# Editing a minibinder against Streptococcus SecB

## The starting design

The starting design is a 79-residue minibinder aimed at SecB, a protein-export chaperone from Streptococcus. Every structure and outcome here is predicted; none has been measured.

Target sequence: MNKPVINLKRYEVDSLLVSRNLTNDDHESETFNLDAKVGHTDDYTHGAVKLSVSLVDKDAMKKISVTVIGYFEINIDENIIDTLYVNGTAILYPYLRSIVSIVSAIDSSEAMLLPTINVLELLDKSQHFEEE

Starting binder sequence: HERRLLMRVIFANGEELELYEGDEEGIKKFVELAMKYGIKNLYPIPDMTPEELIEFLQQLLEALQAAQEEEEEEEEEEQ

Predicted structure:
Amino acid sequence: MNKPVINLKRYEVDSLLVSRNLTNDDHESETFNLDAKVGHTDDYTHGAVKLSVSLVDKDAMKKISVTVIGYFEINIDENIIDTLYVNGTAILYPYLRSIVSIVSAIDSSEAMLLPTINVLELLDKSQHFEEE
Amino acid sequence: HERRLLMRVIFANGEELELYEGDEEGIKKFVELAMKYGIKNLYPIPDMTPEELIEFLQQLLEALQAAQEEEEEEEEEEQ
Repeated sequence: MNKPVINLKRYEVDSLLVSRNLTNDDHESETFNLDAKVGHTDDYTHGAVKLSVSLVDKDAMKKISVTVIGYFEINIDENIIDTLYVNGTAILYPYLRSIVSIVSAIDSSEAMLLPTINVLELLDKSQHFEEE
Repeated sequence: HERRLLMRVIFANGEELELYEGDEEGIKKFVELAMKYGIKNLYPIPDMTPEELIEFLQQLLEALQAAQEEEEEEEEEEQ
């Protein structure tokens, strides 16, 4: 039996923004930013992962930001927070990558692509959600 | 035959458009506004599956690309 450690039940797109005017903060920021925050119910049966990306093209003066919230069923008793971060990001990131590619192509003739990521590196930079 | 709301769009000029499942006129309006102004925000409905959202976004992209190709063909014929 190979029941997944967490199982995506639904997701929301919290925001999807396209900007054609970069601020000074945008010029000083990295061209790619990824942030993940996690939360769970008191009984640890359900969890949420809020995954945010931004991609800045300084030559085109363009920024795309996407934030989604995935809602998961939790099927494990240990390492729940780390599993939500790692597996939750791995499950959600391909959706963000697809959304950015399509939306950037809709807004212009050239698509922007999110890079491949190292999920363990993500854990070092992430913040926690408040509990849902 | 109720049509399901799929998303709201805000364009860079502040206009808003609601897009419904199977709404060909809505997609034509989306293409017109997107080509003229550009997109600012997309608000998909929350109970849409990821696959449904990606499929609908691809439909919008295909409609936009078809309109751009039609403009290119008209320009070539005039030249």

The binder's third strand runs alongside a target strand: Lys40 pairs backbones with target Val18, while Leu42 and Pro44 rest on target Leu16 and Val13. Binder helix 2 lays Pro50, Leu53, Ile54, Leu57, Leu61 and Leu64 along a largely hydrophobic helical surface, from target Tyr95 to Ile106. Binder Glu51 hydrogen-bonds to target Tyr95, and binder Phe30 and Ile39 also meet target Ile106.

Each candidate is compared with the reference, the best design so far.

## Thr49Tyr/Leu60Ile/Leu61Ile

Predicted affinity decreases sharply with Thr49Tyr/Leu60Ile/Leu61Ile. In the reference, loop residue Thr49 grazes target Tyr11; on helix 2, Leu60 grazes target Ile106 and Leu61 covers Ile102, Ala105 and Ile106. The candidate cannot be placed reliably. Either the bulky tyrosine or the β-branched isoleucines could be responsible.

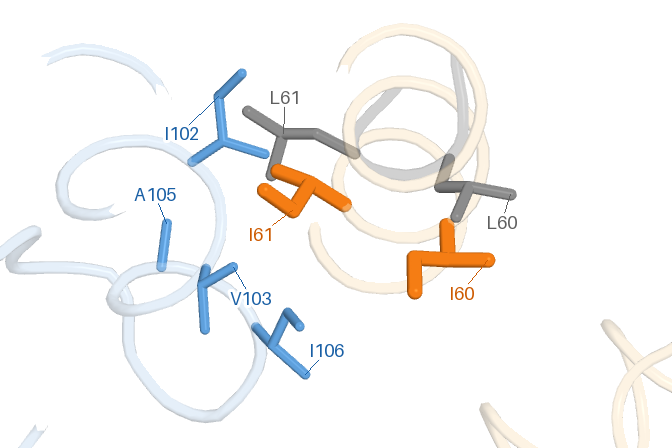
Leu61Ile and Leu60Ile by target Ile102, Val103, Ala105 and Ile106, with old side chains gray, new ones orange and target residues blue. Here and below, any dashes link polar atoms that lie close in one sampled model; the discussion ignores those that don't recur across predictions.

## Glu51Arg

Glu51Arg, early in helix 2, ranks lower. The glutamate hydrogen-bonds to target Tyr95, whereas the arginine version has no dependable docking. Replacing an acceptor with a longer, positively charged donor plausibly disrupts that pairing.

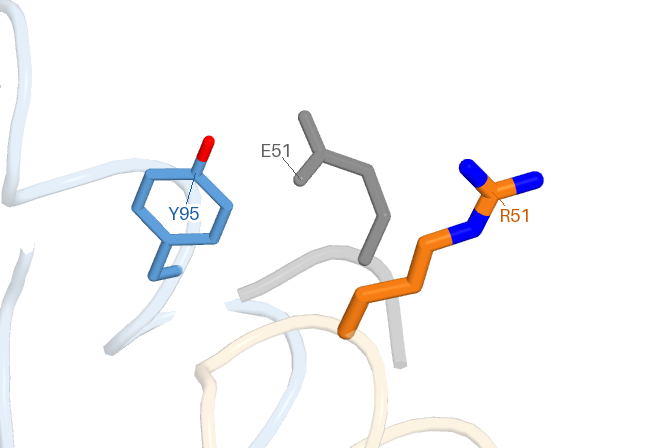
Glu51Arg beside target Tyr95.

## Ile39Leu/Asn41Glu

Ile39Leu/Asn41Glu comes out ahead in the prediction and becomes the reference. Loop residue 39 keeps its contact with target Ile106 and its backbone hydrogen bond to Asp107, and now also nestles against Asp107. On strand 3, Asn41 only brushes target Leu16 and Leu17, while the longer glutamate lies against Leu17. Either closer fit may contribute.

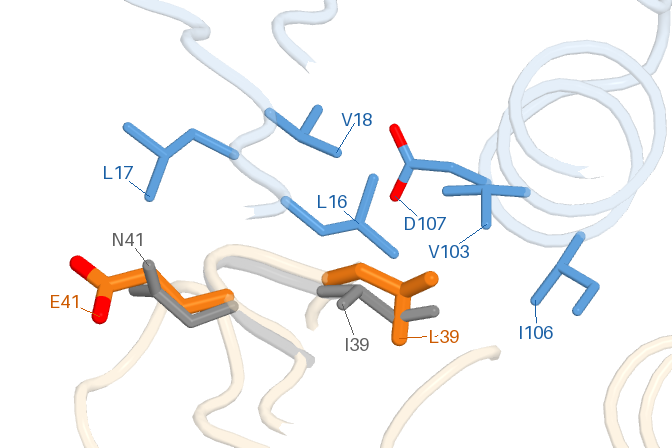
Ile39Leu and Asn41Glu with target Leu16, Leu17, Val18, Ile106 and Asp107.

## Leu61Thr/Leu64Met

With Leu61Thr/Leu64Met, both on helix 2, predicted affinity decreases. Threonine scarcely reaches target Ile102, Ala105 and Ile106, which Leu61 covers. Methionine engages target Ile106 and Asp107 where Leu64 only skims Ile106, and binder Ile54 trades target Tyr95 for Ile102. A short, polar residue on a hydrophobic patch is the likelier cost, though the edits are not separated.

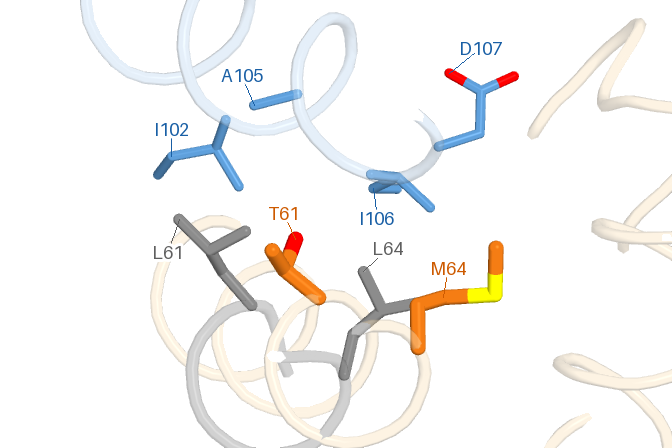
Leu61Thr and Leu64Met near target Ile102, Ala105, Ile106 and Asp107.

## Glu55Ala

The Glu55Ala candidate ranks higher and is the new reference. Neither side chain at this helix 2 position touches the target consistently, so contacts do not explain the gain. Alanine's preference for helices may help.

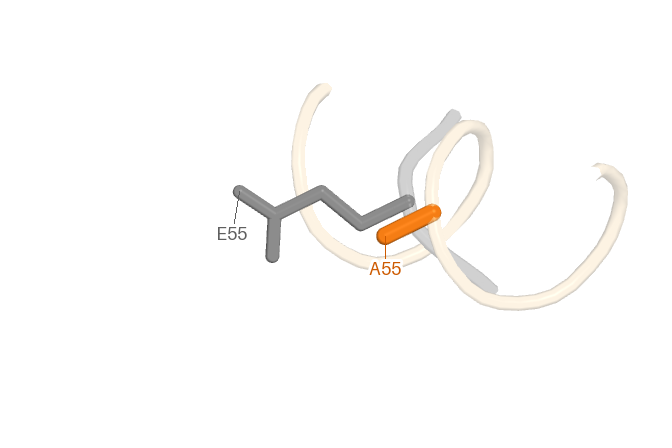
Glu55Ala, with no target residue close enough to draw.

## Leu39Val/Leu42Gly

Leu39Val/Leu42Gly comes out far behind in the prediction. Reference Leu39 meets target Ile106 and Asp107, and Leu42 holds target Leu16 through both its side chain and a backbone hydrogen bond. No trustworthy arrangement emerges for the candidate. Valine shortens one hydrophobic anchor, and glycine removes the other and probably loosens the strand.

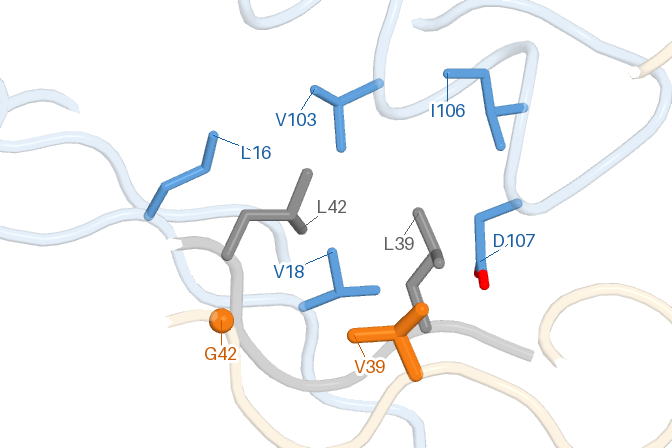
Leu39Val and Leu42Gly, laid onto the earlier design's pose, with target Leu16, Val18, Val103, Ile106 and Asp107.

## Pro50Tyr

Pro50Tyr, at the start of helix 2, ranks much lower. Like proline, tyrosine contacts target Tyr11 and Tyr95, and it adds a hydrogen bond to Ser98. However, binder Glu51 loses its bond to target Tyr95, Ile54 shifts from Tyr95 to Ile102, and Leu61 lets go of Ile102. The rigid ring appears to disturb how the helix sits.

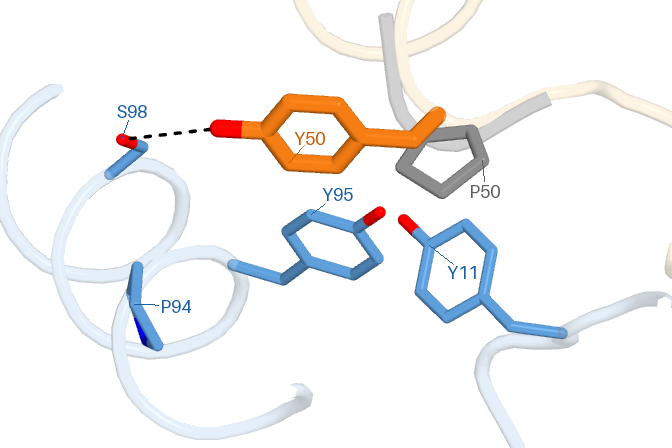
Pro50Tyr among target Tyr11, Pro94, Tyr95 and Ser98.

## Pro50Met

Predicted affinity increases with Pro50Met, which is carried forward. Methionine keeps the contacts with target Tyr11 and Tyr95. Binder Met48 gains a backbone hydrogen bond to target Tyr11 and Leu42 reaches Val103, although Leu53 leaves Ile99. A flexible hydrophobic chain seems to fit where the aromatic ring does not.

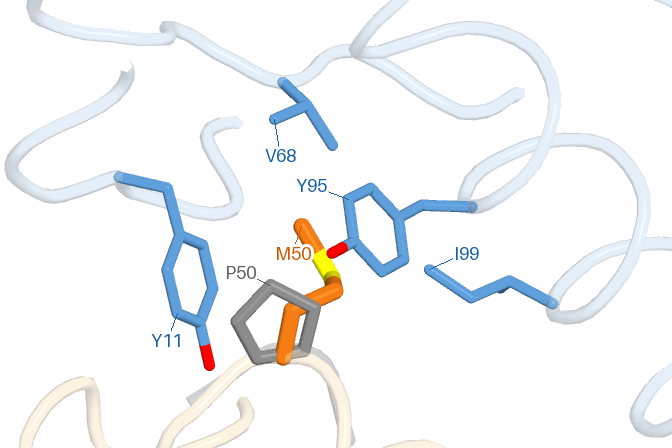
Pro50Met with target Tyr11, Val68, Tyr95 and Ile99.

## Leu39Phe/Met50Ile/Leu61Ile

Leu39Phe/Met50Ile/Leu61Ile falls far behind in the prediction. It alters the loop contact with target Ile106 and Asp107, and the helix contacts with Tyr11, Tyr95, Ile102, Ala105 and Ile106; the resulting placement is uncertain. All three residues remain hydrophobic, which points to shape, but no single edit can be blamed.

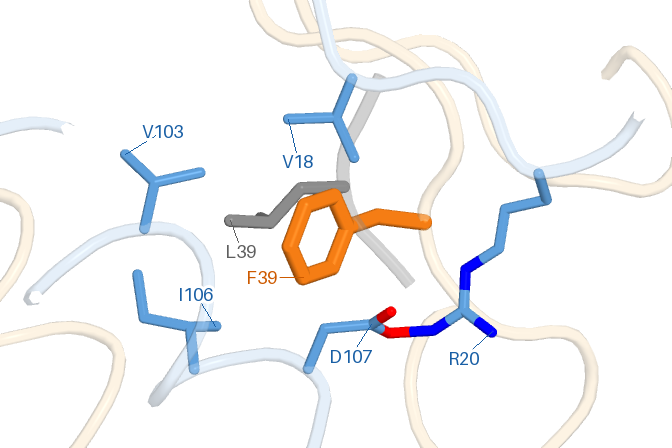
Leu39Phe near target Val18, Arg20, Val103, Ile106 and Asp107.

## Thr49Ser/Gln68Arg/Glu77Ala

Predicted affinity is about level after Thr49Ser/Gln68Arg/Glu77Ala, so the reference stays. Serine skims target Tyr11 as threonine does, and position 77, late in helix 2, remains unengaged. On the same helix, Gln68 has no stable partner, whereas arginine hydrogen-bonds to the backbone of target Ala105, Ile106 and Ser108 and leans on Ser109. These new contacts bring no net gain here.

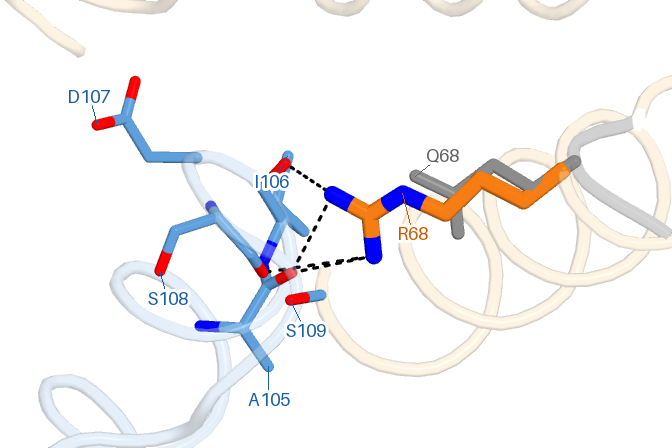
Gln68Arg by target Ala105, Ile106, Ser108 and Ser109.

## Pro44Ile

Pro44Ile brings a large decrease in predicted affinity. Both residues rest on target Val13 from strand 3, so the contacts leave this unexplained. Proline's constrained backbone may hold the strand's end in shape.

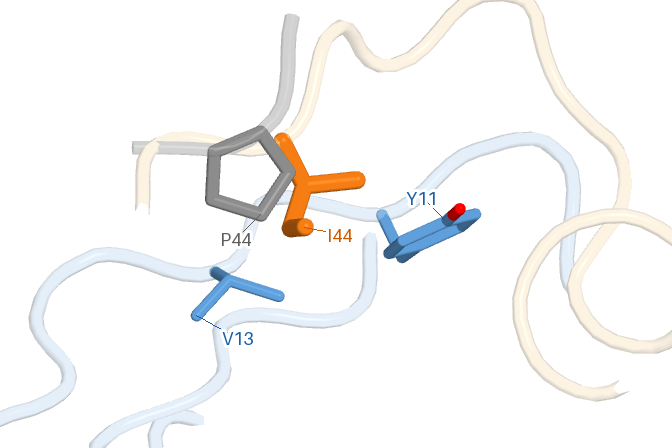
Pro44Ile beside target Tyr11 and Val13.

## Tyr43Ile/Leu64Ala/Gln68Arg

Tyr43Ile/Leu64Ala/Gln68Arg ranks higher and takes over as the reference. Strand position 43 has no lasting target contact either way, and Ala64 still meets target Ile106. Arg68 again bonds to the backbone of target Ala105, Ile106 and Ser108, where a helix ends and likely exposes carbonyls. Binder Thr49 gains a backbone bond to target Tyr11, while Glu51 stops pressing against Tyr95 and Leu57 against Ile102. Since arginine also appears in a level candidate, it cannot take sole credit.

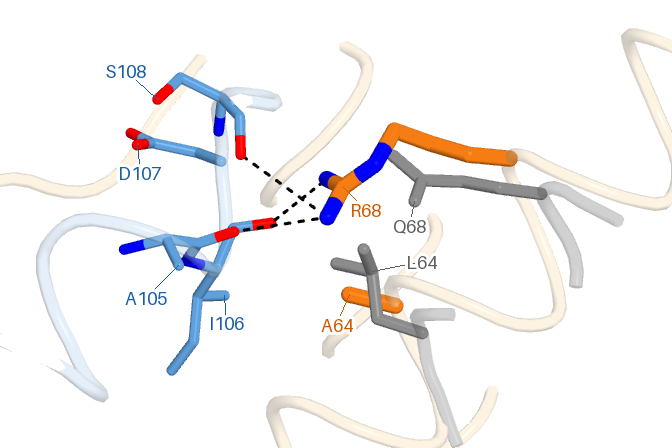
Gln68Arg and Leu64Ala with target Ala105, Ile106, Asp107 and Ser108.

## Thr49Ser

Thr49Ser alone ranks about the same and is not kept. This loop residue bonds to target Tyr11 through its backbone before and after, so threonine's methyl seems dispensable.

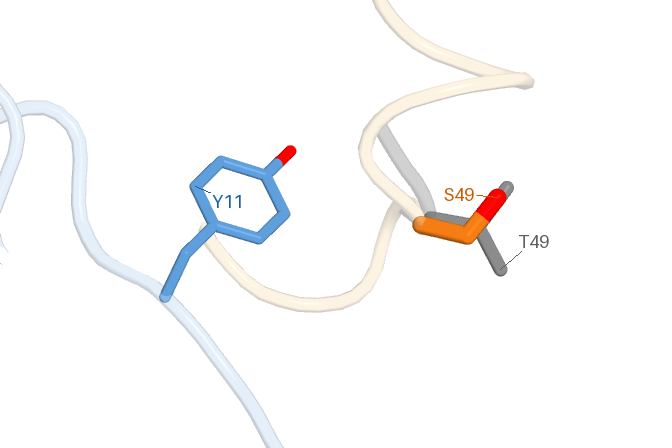
Thr49Ser next to target Tyr11.

## Phe30Met

The prediction hardly changes with Phe30Met, in helix 1, and the reference holds. Both side chains contact target Ile106, which binder Leu60 now also engages. Hydrophobic bulk apparently suffices here without a ring.

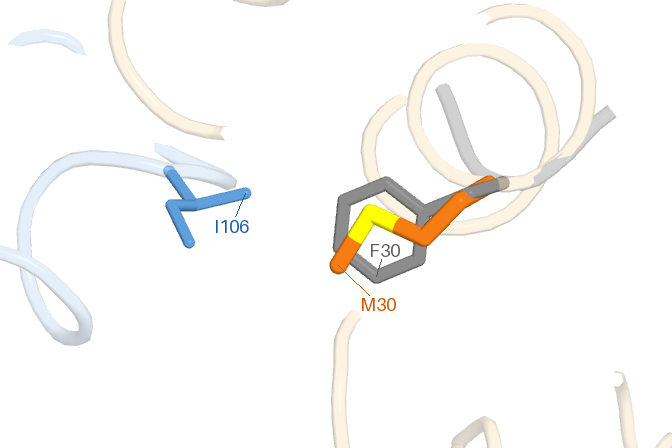
Phe30Met against target Ile106.

## Glu41Trp/Thr49Ser/Leu60Val

Glu41Trp/Thr49Ser/Leu60Val comes out behind in the prediction. Tryptophan lies on target Leu17 as glutamate does, and Val60 meets Ile106 more fully than leucine. However, Ser49 loses the bond to target Tyr11, and binder Leu57 leaves Ile99. Because serine alone is neutral, the bulky tryptophan, the β-branched valine or the combination is the likelier cause.

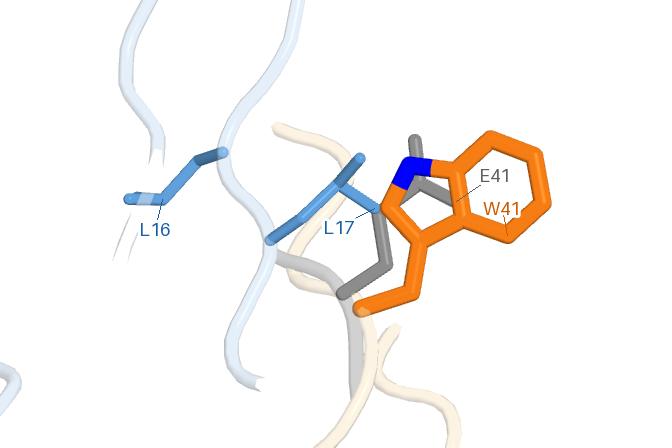
Glu41Trp beside target Leu16 and Leu17.

## Val31Ala/Glu73Ala

Val31Ala/Glu73Ala leaves predicted affinity roughly unchanged and is not adopted. These positions, in helices 1 and 2, have no persistent target contact before or after, consistent with the small effect.

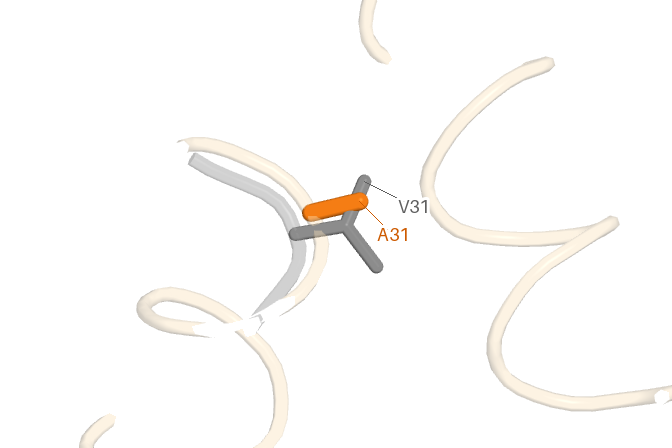
Val31Ala, with no target residue near enough to draw.

## The final design

The best design is the Tyr43Ile/Leu64Ala/Gln68Arg candidate, which also carries Ile39Leu, Asn41Glu, Pro50Met and Glu55Ala. It ranks far above the start, with a confidently predicted interface.

Final binder sequence: HERRLLMRVIFANGEELELYEGDEEGIKKFVELAMKYGLKELIPIPDMTMEELIAFLQQLLEAAQAAREEEEEEEEEEQ

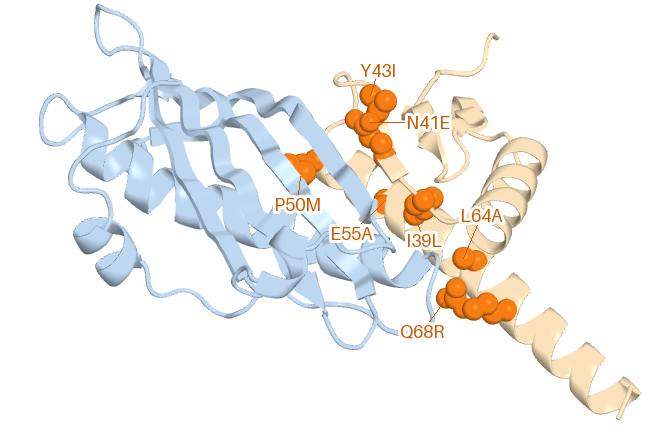
The final complex, target pale blue and binder pale orange, with side chains that differ from the start as orange spheres.

## What SecB wants from a binder

The predictions favor a paired strand beside a hydrophobic helix face. Binder Lys40 and Leu42 pair backbones with target Val18 and Leu16, with Glu41 over Leu17 and a proline at 44 on Val13. Leucines at 39 and 42 reach target Ile106 and Val103, and position 30 accepts phenylalanine or methionine.

Along helix 2, the favored pattern is a flexible methionine at 50 against target Tyr11 and Tyr95, glutamate at 51 bonding to Tyr95, and Ile54, Leu57 and Leu61 covering the target helix. Alanine is favored at 55, away from the interface. A small residue at 64 and an arginine at 68 that bonds to the target backbone are supported only in combination with Ile43.

The predictions disfavor tyrosine at 50, arginine at 51 and isoleucine at 44. Glycine at 42, valine or phenylalanine at 39, and β-branched residues at 60 or 61 also merit caution, although each is tested only alongside other edits.